# Side-chain choices in a nanobody against dTTP/UTP pyrophosphatase

The target was a dTTP/UTP pyrophosphatase from Lactobacillaceae. The site addressed by the binder, a nanobody (VHH), consisted mainly of two helices and their adjoining loops.

Target sequence: MSLILASSSPRRQELLRRITTNFESIPARVSEHINEPLAPAQHVQTLAARKGNAISAQYPTATVLSADTVVSFREQIFGKPKSLAAARATLNLLQGQTHQVYTAVWLKRPQQEIQQRVVRTDVTFLSLTAHQIERYLSTDEYRDKAGAYGIQGYGGLLIKAITGDCYNVMGLPITVVSELLAGDELFLD

Starting nanobody: EVQLVESGGRLVRTGGSLRLSCAASGLTDRYYILSWFRQAPGKEREVVADISSSGGATWHADFVKGRFTISRDNAKNTVYLQMNSLKPEDTAVYYCARSYLVRGRPAYHWGQGTQVTVSS

Computed backbone of the complex, before any changes:
């Protein structure tokens, strides 16, 4: 049996290795555009399913795991920033506030029903000055991260508290993935 | 009142270089972002590059692939776009813009634009 992670994210690859080392990473080449606004949980479910279905169609005998992650605040969804102005706007909005990180996990084993999960984690930022935001943006870390920050690097300096699964903030809720892939074995291999 | 005046757009050949300038006035905030956008005929405006007021953070769109460089002269309140290795698809009106926030989203004060035409 083969496992495909439908993601190019190095963070998701690293996190999945805590459960199994026997997988290939094959990113889905699909549009992530959504025409009409969705609630954050539905948004990530839709995109995780879109990516998973595309890879499952190409590899029907493989088990496929996909995920999608967004940052949400007051029902507004923040993906990867499309400019420096967008990244700065996002950090200005989130500083001193508690926002949510949602990750959807989508799993399809051959000839079995699709399994889906959505995980929410609450993240509270420190109050940040305009200067601190400028300093963080100058690290270049914000470019490929939902919400314009990443907890693993300099973005950890922005965070006051986390309620929930911190690996969800990194892009993969590993306890949920462990349940789906390994059940009571906790991990494979 | 924020005023942005672009200059330097002209006809250039494919592979050529050009530097655009944007003179900015009325910028009373200490922290702001200045941007270059472009708009080809029949297309939406798209962001090309951003620079922070300090100059410490910059951003360039993937489609310029290191060919364009945004910079600024703080003493003159002027922002530049150095454009190298120009292609016909770079033909557009280039706009200088200053961003501000409306309900957590960027909004822009716009310049009048300067035409760049790249001929084969």
């Amino acid at each position: 049996m083969s496992l495909i992670l439908a993601s190019s994210s190095p963070r998701r690859q690293e996190l999945l290795r805590r459960i199994t080392t026997n997988f290939e990473s094959i990113p889905a080449r699909v549009s992530e555009h959504i025409n009409e606004p969705l609630a954050p949980a539905q948004h990530v479910q839709t995109l995780a399913a879109r990516k998973g279905n595309a890879i499952s169609a190409q590899y029907p005998t493989a088990t496929v795991l996909s995920a999608d992650t967004v940052v949400s605040f007051r029902e507004q969804i923040f993906g990867k920033p499309k400019s420096l102005a967008a990244a700065r706007a996002t950090l200005n909005l989130l500083q001193g506030q508690t926002h949510q990180v949602y990750t959807a996990v989508w799993l399809k084993r051959p000839q079995q029903e699709i399994q889906q999960r959505v995980v929410r984690t609450d993240v509270t930022f420190l109050s940040l000055t305009a200067h601190q935001i400028e300093r963080y943006l100058s690290t270049d870390e914000y470019r490929d991260k939902a919400g314009a920050y990443g907890i693993q690097g300099y973005g950890g300096l922005l965070i006051k508290a986390i309620t929930g699964d911190c690996y969800n903030v990194m892009g993969l809720p590993i306890t949920v993935v462990s349940e789906l892939l390994a059940g009571d074995e906790l991990f494979l291999d | 009142e924020v005023q942005l005046v672009e200059s330097g757009g002209r006809l250039v050949r494919t592979g050529g270089s050009l530097r655009l300038s944007c003179a900015a006035s009325g910028l009373t905030d200490r922290y702001y972002i200045l941007s270059w956008f472009r708009q080809a005929p029949g297309k939406e405006r798209e962001v090309v590059a951003d620079i922070s007021s300090s100059g410490g953070a910059t951003w360039h769109a993937d489609f310029v692939k290191g060919r364009f460089t945004i910079s600024r002269d703080n003493a003159k309140n002027t922002v530049y776009l150095q454009m190298n290795s120009l292609k016909p698809e770079d033909t557009a009106v280039y706009y200088c813009a200053r961003s501000y926030l409306v309900r957590g989203r960027p909004a822009y004060h716009w310049g009048q634009g300067t035409q760049v035409t790249v001929s084969s």

All structures and binding outcomes described here were computed, and none was measured. Residues are numbered sequentially along each chain, not by an antibody scheme.

In the starting model, the nanobody's I33, D50, L101 and P106 lay along the target helix spanning L84 to L93, while its Y31 reached A130, H131 and E134 on the second helix. Nanobody residues V47, T58 and W59 met the neighbouring loops. Each candidate was made from, and compared with, the best design so far, called the reference.

## 1. S54R/L101I/G104A

S54 in CDR2 only grazed the target's E134. In CDR3, L101 rested on the target's A89 and N92, and G104 brushed A89. The candidate ranked higher than the start and became the reference.

R54 now lay against E134, I101 kept the leucine's partners, and A104 reached the target's L93. Elsewhere, the nanobody's S52 and A57 gained contact with the second helix, while its P106 lost A89. No mutation could be credited individually.

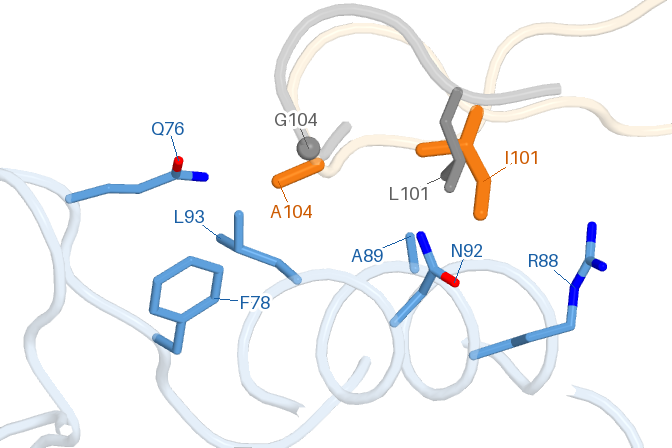
L101I and G104A near target residues A89, N92 and L93, with old side chains in gray, new ones in orange and the target's in blue. The close-ups each come from a single predicted structure, whose polar contacts are dashed; the text follows the consensus of the predictions, so the two can differ.

## 2. A104G

This mutation removed the methyl group that touched the target's L93. The modelled interface improved, and the candidate replaced the reference.

G104 only skimmed the target's A89, T90 and L93. The nanobody's Y31 gained a hydrogen bond to target H131, while its W59 lost contact with R143. Glycine's backbone freedom may have mattered more than the extra packing. The reversal also placed the earlier gain with S54R, L101I or both.

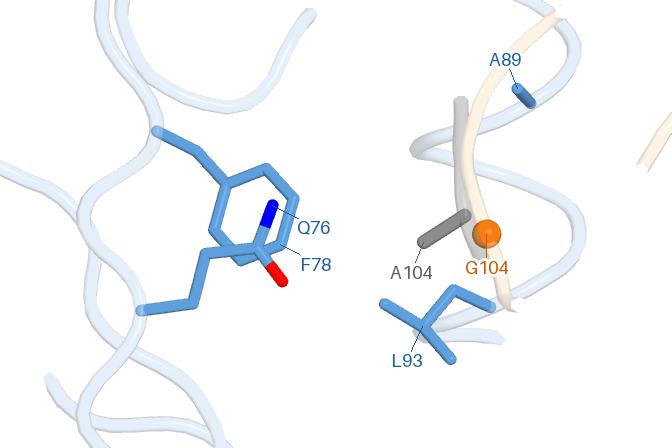
A104G beside target residues Q76, F78, A89 and L93.

## 3. R105S/Y108L

Both CDR3 residues were marginal contacts, R105 with the target's Q76 and A89, and Y108 with its S83 and A85. The candidate scored far below the reference and was dropped.

It could not be placed reliably on the target. Such light contacts did not explain so large a loss.

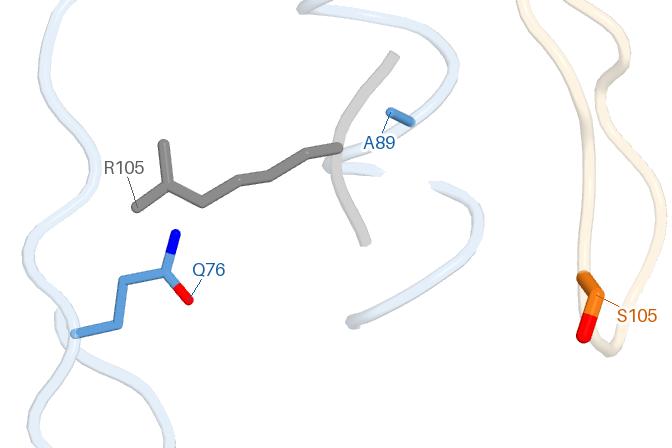
R105S near target residues Q76 and A89, with the variant overlaid on the reference pose.

## 4. Y31W/I51V/Y108L

Y31 in CDR1 lay against the target's A130, H131 and E134, hydrogen-bonding to H131 and, through its backbone, to R88. I51 in CDR2 scarcely reached target L84, and Y108 brushed target S83 and A85. This was a much poorer predicted binder, so the reference stayed.

No dependable binding mode emerged. Tryptophan is bulkier than tyrosine and lacks its hydroxyl, but Y108L, shared with candidate 3, was also a suspect.

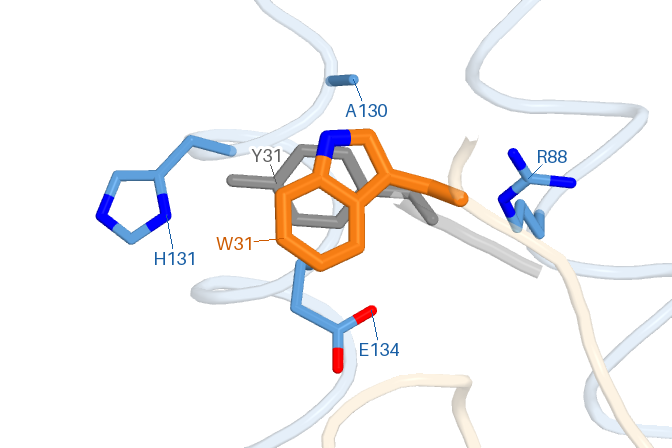
Y31W among target residues R88, A130, H131 and E134, superimposed on the reference pose.

## 5. Y108V

Here Y108, at the fringe of the target's S83 and A85, was mutated alone. The candidate ranked far lower and was set aside.

Its position on the target was uncertain. Since the tyrosine hardly touched the target, its ring may have supported the shape of CDR3. That inference would also fit both candidates carrying Y108L.

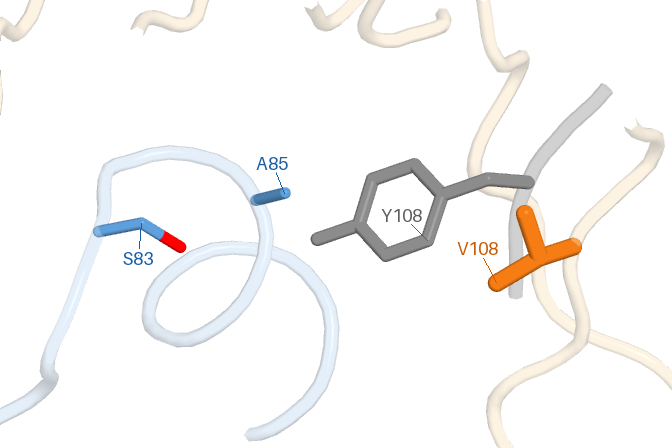
Y108V beside target residues S83 and A85.

## 6. I33Y/I51S

I33 in CDR1 sat against the target's L84, A85 and R88, while I51 lay at the edge of L84. The pair underperformed badly in silico and was not kept.

Y33 retained those partners, reached target L137 and hydrogen-bonded to target E134. S51 remained peripheral, and the nanobody's Y31 lost its bond to H131. Added contacts thus did not guarantee a gain: the ring may have crowded the site, or serine may have loosened the nanobody's core.

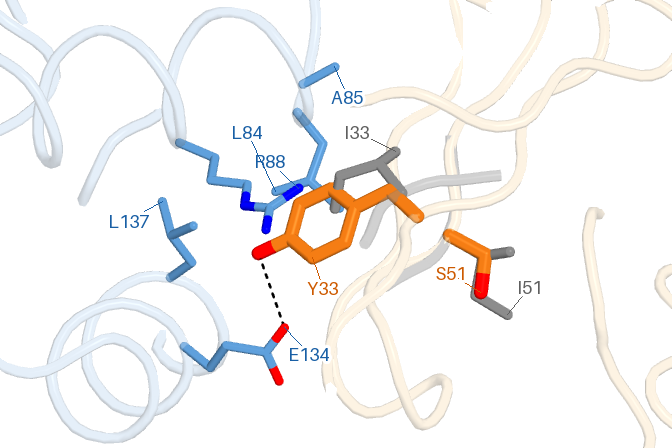
I33Y and I51S with target residues L84, A85, R88, E134 and L137.

## 7. R54A/G55F

In the reference, these adjacent CDR2 residues made only glancing contact with the target's E134. The candidate was a better predicted binder, and both mutations were carried forward.

A54 settled against E134, and F55 spread across the target's H131, E134, R135 and S138, although the nanobody's A57 drew away from L84 and L137. Polar side chains still offer carbon surfaces to an aromatic ring, so covering successive helical turns plausibly contributed to the gain.

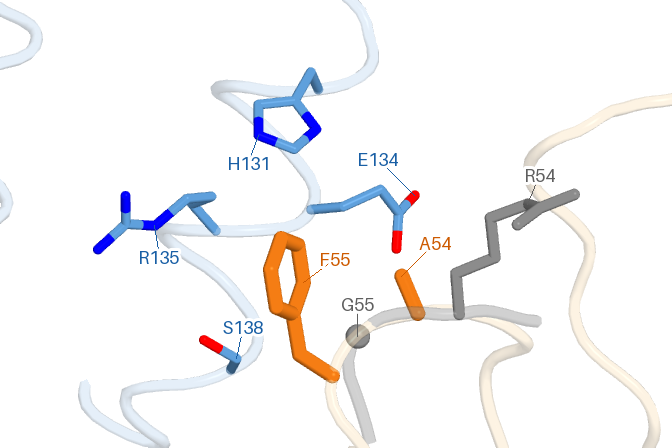
R54A and G55F facing target residues H131, E134, R135 and S138.

## 8. F55G

This mutation removed the ring covering the target's H131, E134, R135 and S138, leaving the nanobody's A54 in place. It scored below the reference, which was retained.

G55 made no lasting contact, and A54 lost its packing against E134. The comparison isolated a contribution from phenylalanine, which probably both covered the helix and steadied its neighbour.

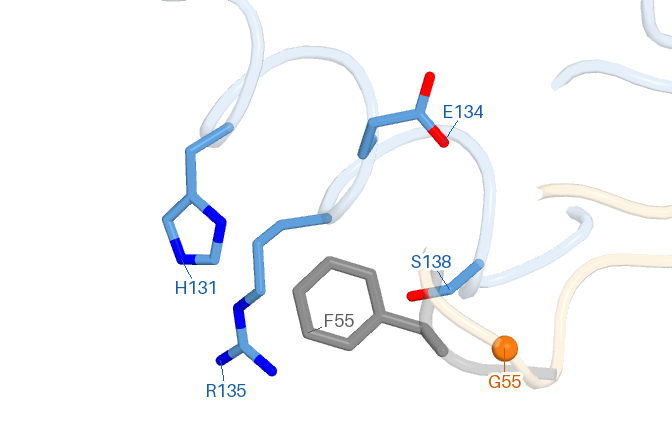
F55G facing target residues H131, E134, R135 and S138.

## 9. I101K/G104S

I101 rested on the target's A89 and N92, and G104 skimmed its A89, T90 and L93. The modelled interface deteriorated sharply, and neither mutation was kept.

K101 found no stable partner, although S104 hydrogen-bonded to target Q76 and the nanobody's Y108 gained contact with A85. Lysine may have suited the small nonpolar surface of A89 poorly, and serine, like alanine, may have restricted the loop.

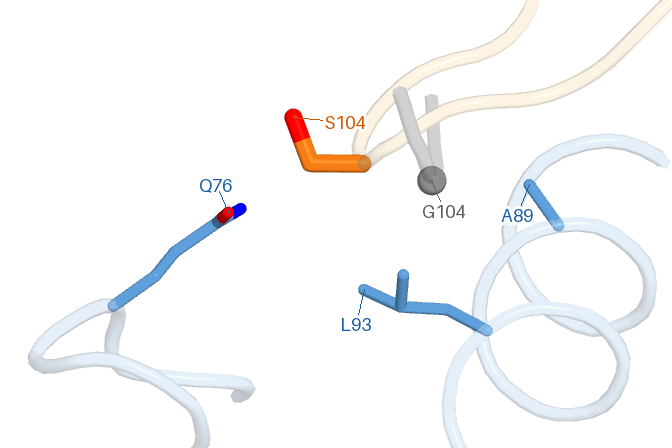
G104S near target residues Q76, A89 and L93.

## 10. S52R/F55L

S52 in CDR2 hydrogen-bonded to the target's E134, on the helix covered by F55. Ranking far lower, the candidate left the reference unchanged.

The model gave no trustworthy complex. Arginine may have been too long for the serine's space despite its complementary charge, and leucine lacks phenylalanine's flat face. These possibilities could not be separated.

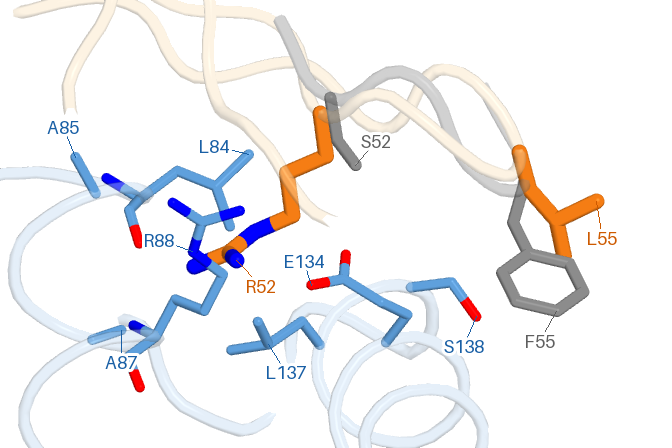
S52R and F55L near target residues L84, R88, E134 and S138, overlaid on the reference pose.

## 11. D50Q/F55P/P106S

D50 in CDR2 hydrogen-bonded to the backbone of the target's L84 and A85. F55 covered the second helix, and P106 in CDR3 lay on target A85 and A86. The result was a far poorer predicted binder and was discarded.

Its placement was unresolved. Aspartate suits the exposed backbone amides at the start of a helix, which the longer, neutral glutamine may have matched less well. Adding one proline and removing another could also have reshaped both loops.

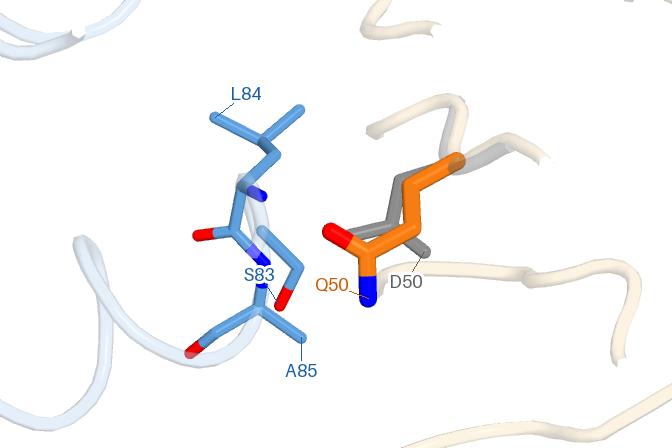
D50Q beside target residues S83, L84 and A85, superimposed on the reference pose.

## 12. R105K

R105 lightly touched the target's Q76 and A89. With lysine there, the candidate ranked about level with the reference, which kept its arginine.

K105 made the same faint contacts, suggesting that the guanidinium group had no special role. Whether the positive charge mattered remained open.

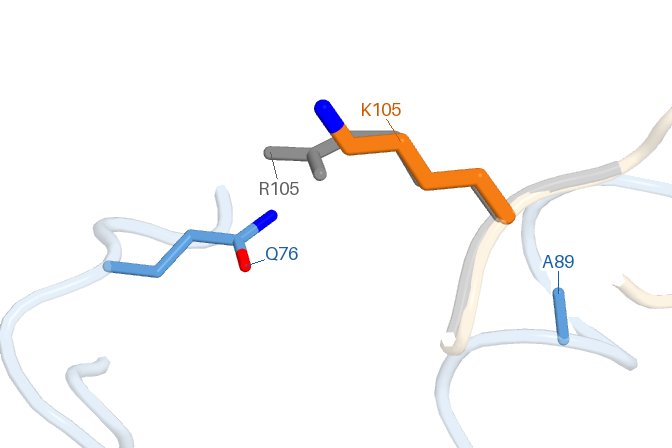
R105K near target residues Q76 and A89.

## 13. Y31R/F55I

Both aromatic residues lay on the target's second helix, Y31 over A130, H131 and E134, and F55 over H131, E134, R135 and S138. The candidate scored well below the reference and was dropped.

R31 kept the backbone bond to target R88 but packed only against H131, without hydrogen-bonding to it. I55 reached just E134 and S138, and the nanobody's A54 lost contact with E134. Reduced coverage of the helix was the likely cause.

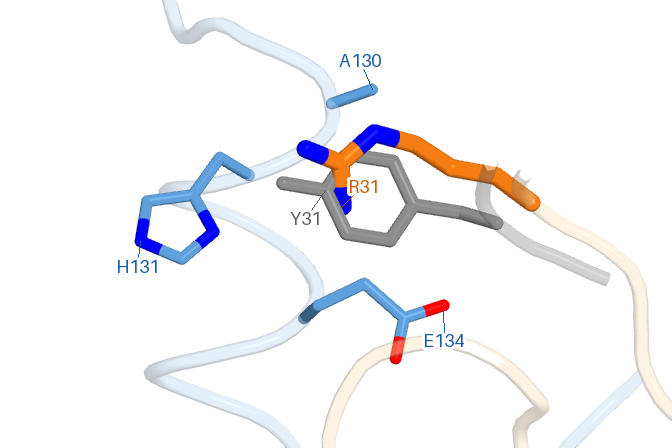
Y31R beside target residues A130, H131 and E134.

## 14. I33H/I101Q

These isoleucines met the target's first helix, I33 at L84, A85 and R88, and I101 at A89 and N92. In silico the candidate greatly underperformed the reference, which stood.

No reliable pose was obtained. Polar replacements probably suited these largely nonpolar contacts poorly, though either mutation could have dominated.

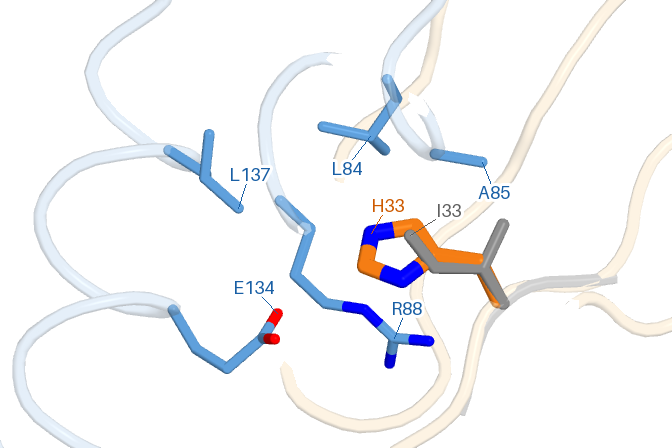
I33H among target residues L84, A85, R88, E134 and L137, overlaid on the reference pose.

## 15. Y100V

Y100 in CDR3 just reached the target's R88. The candidate scored about the same as the reference and was not adopted.

V100 had no persistent target contact. This ring appeared dispensable, unlike that of Y108, so light contact alone was a poor guide to tolerance.

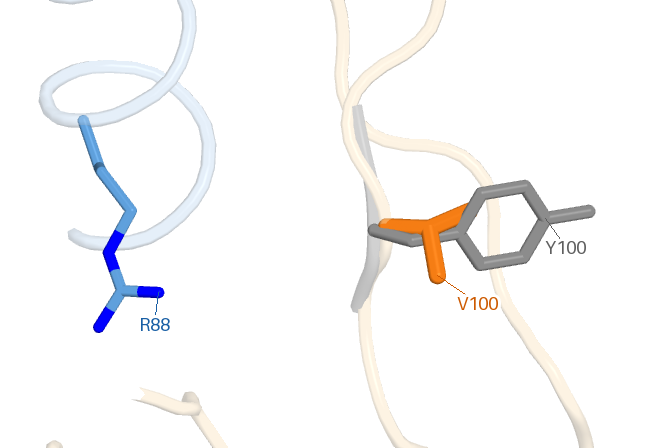
Y100V beside target residue R88.

## 16. I33E/R105L/P106K

I33 sat against the target's L84, A85 and R88, R105 grazed its Q76 and A89, and P106 rested on its A85 and A86. The combination ranked much lower and was not carried forward.

The model could not settle on a complex. Charges at two nonpolar contacts may have been costly to shield from water, and losing proline may have loosened CDR3.

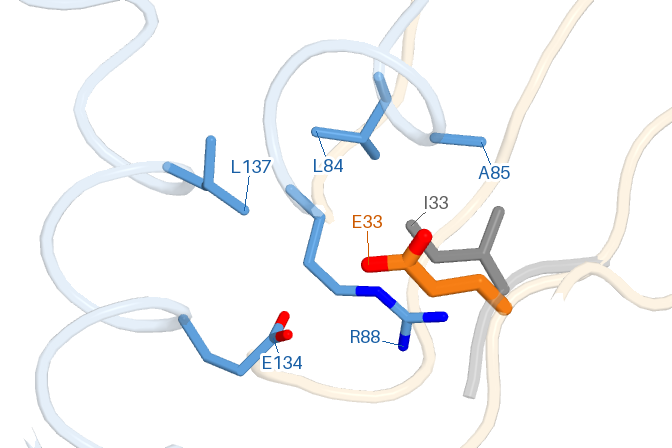
I33E among target residues L84, A85, R88, E134 and L137, superimposed on the reference pose.

## 17. D50G/A57S

D50 bonded to the backbone of the target's L84 and A85, while A57 in CDR2 only brushed target L84 and S138. The candidate scored far below the reference and was rejected.

Its binding mode was uncertain. Losing the carboxylate at the start of the helix was a plausible cause, consistent with candidate 11, although D50 was never mutated alone.

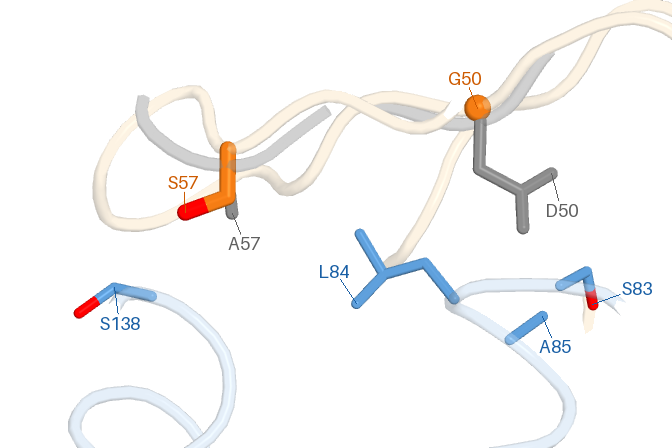
D50G and A57S near target residues S83, L84, A85 and S138, overlaid on the reference pose.

## The final design

Candidate 7 was the best overall. It differed from the start by S54A/G55F/L101I, ranked far higher, and had a confidently predicted interface.

Final nanobody: EVQLVESGGRLVRTGGSLRLSCAASGLTDRYYILSWFRQAPGKEREVVADISSAFGATWHADFVKGRFTISRDNAKNTVYLQMNSLKPEDTAVYYCARSYIVRGRPAYHWGQGTQVTVSS

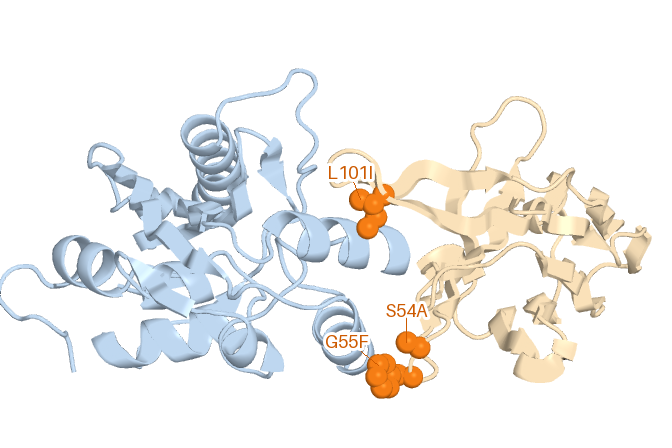
The final complex, with the target in pale blue, the nanobody in pale orange and side chains that differ from the start as orange spheres.

## What the predictions favoured

On the target's first helix, the predictions favoured a nanobody with aspartate at 50 to accept backbone hydrogen bonds from L84 and A85, accompanied by compact nonpolar side chains: I33, I101 and P106. On the second helix, they favoured aromatic rings at nanobody positions 31 and 55, with the small S52 and A54 beside target E134. The nanobody's V47, T58 and W59 engaged the adjoining loops and its S99 hydrogen-bonded to target R88, but these were never varied.

Single mutations supported keeping F55, G104 and Y108, the last two despite little direct contact, whereas R105K and Y100V made little difference. The other preferences came from combined mutations and were less certain. With that caution, the predictions argued against polar, charged or bulky residues at 33, polar or charged ones at 101, a long side chain at 52, and replacing D50 or either ring on the second helix.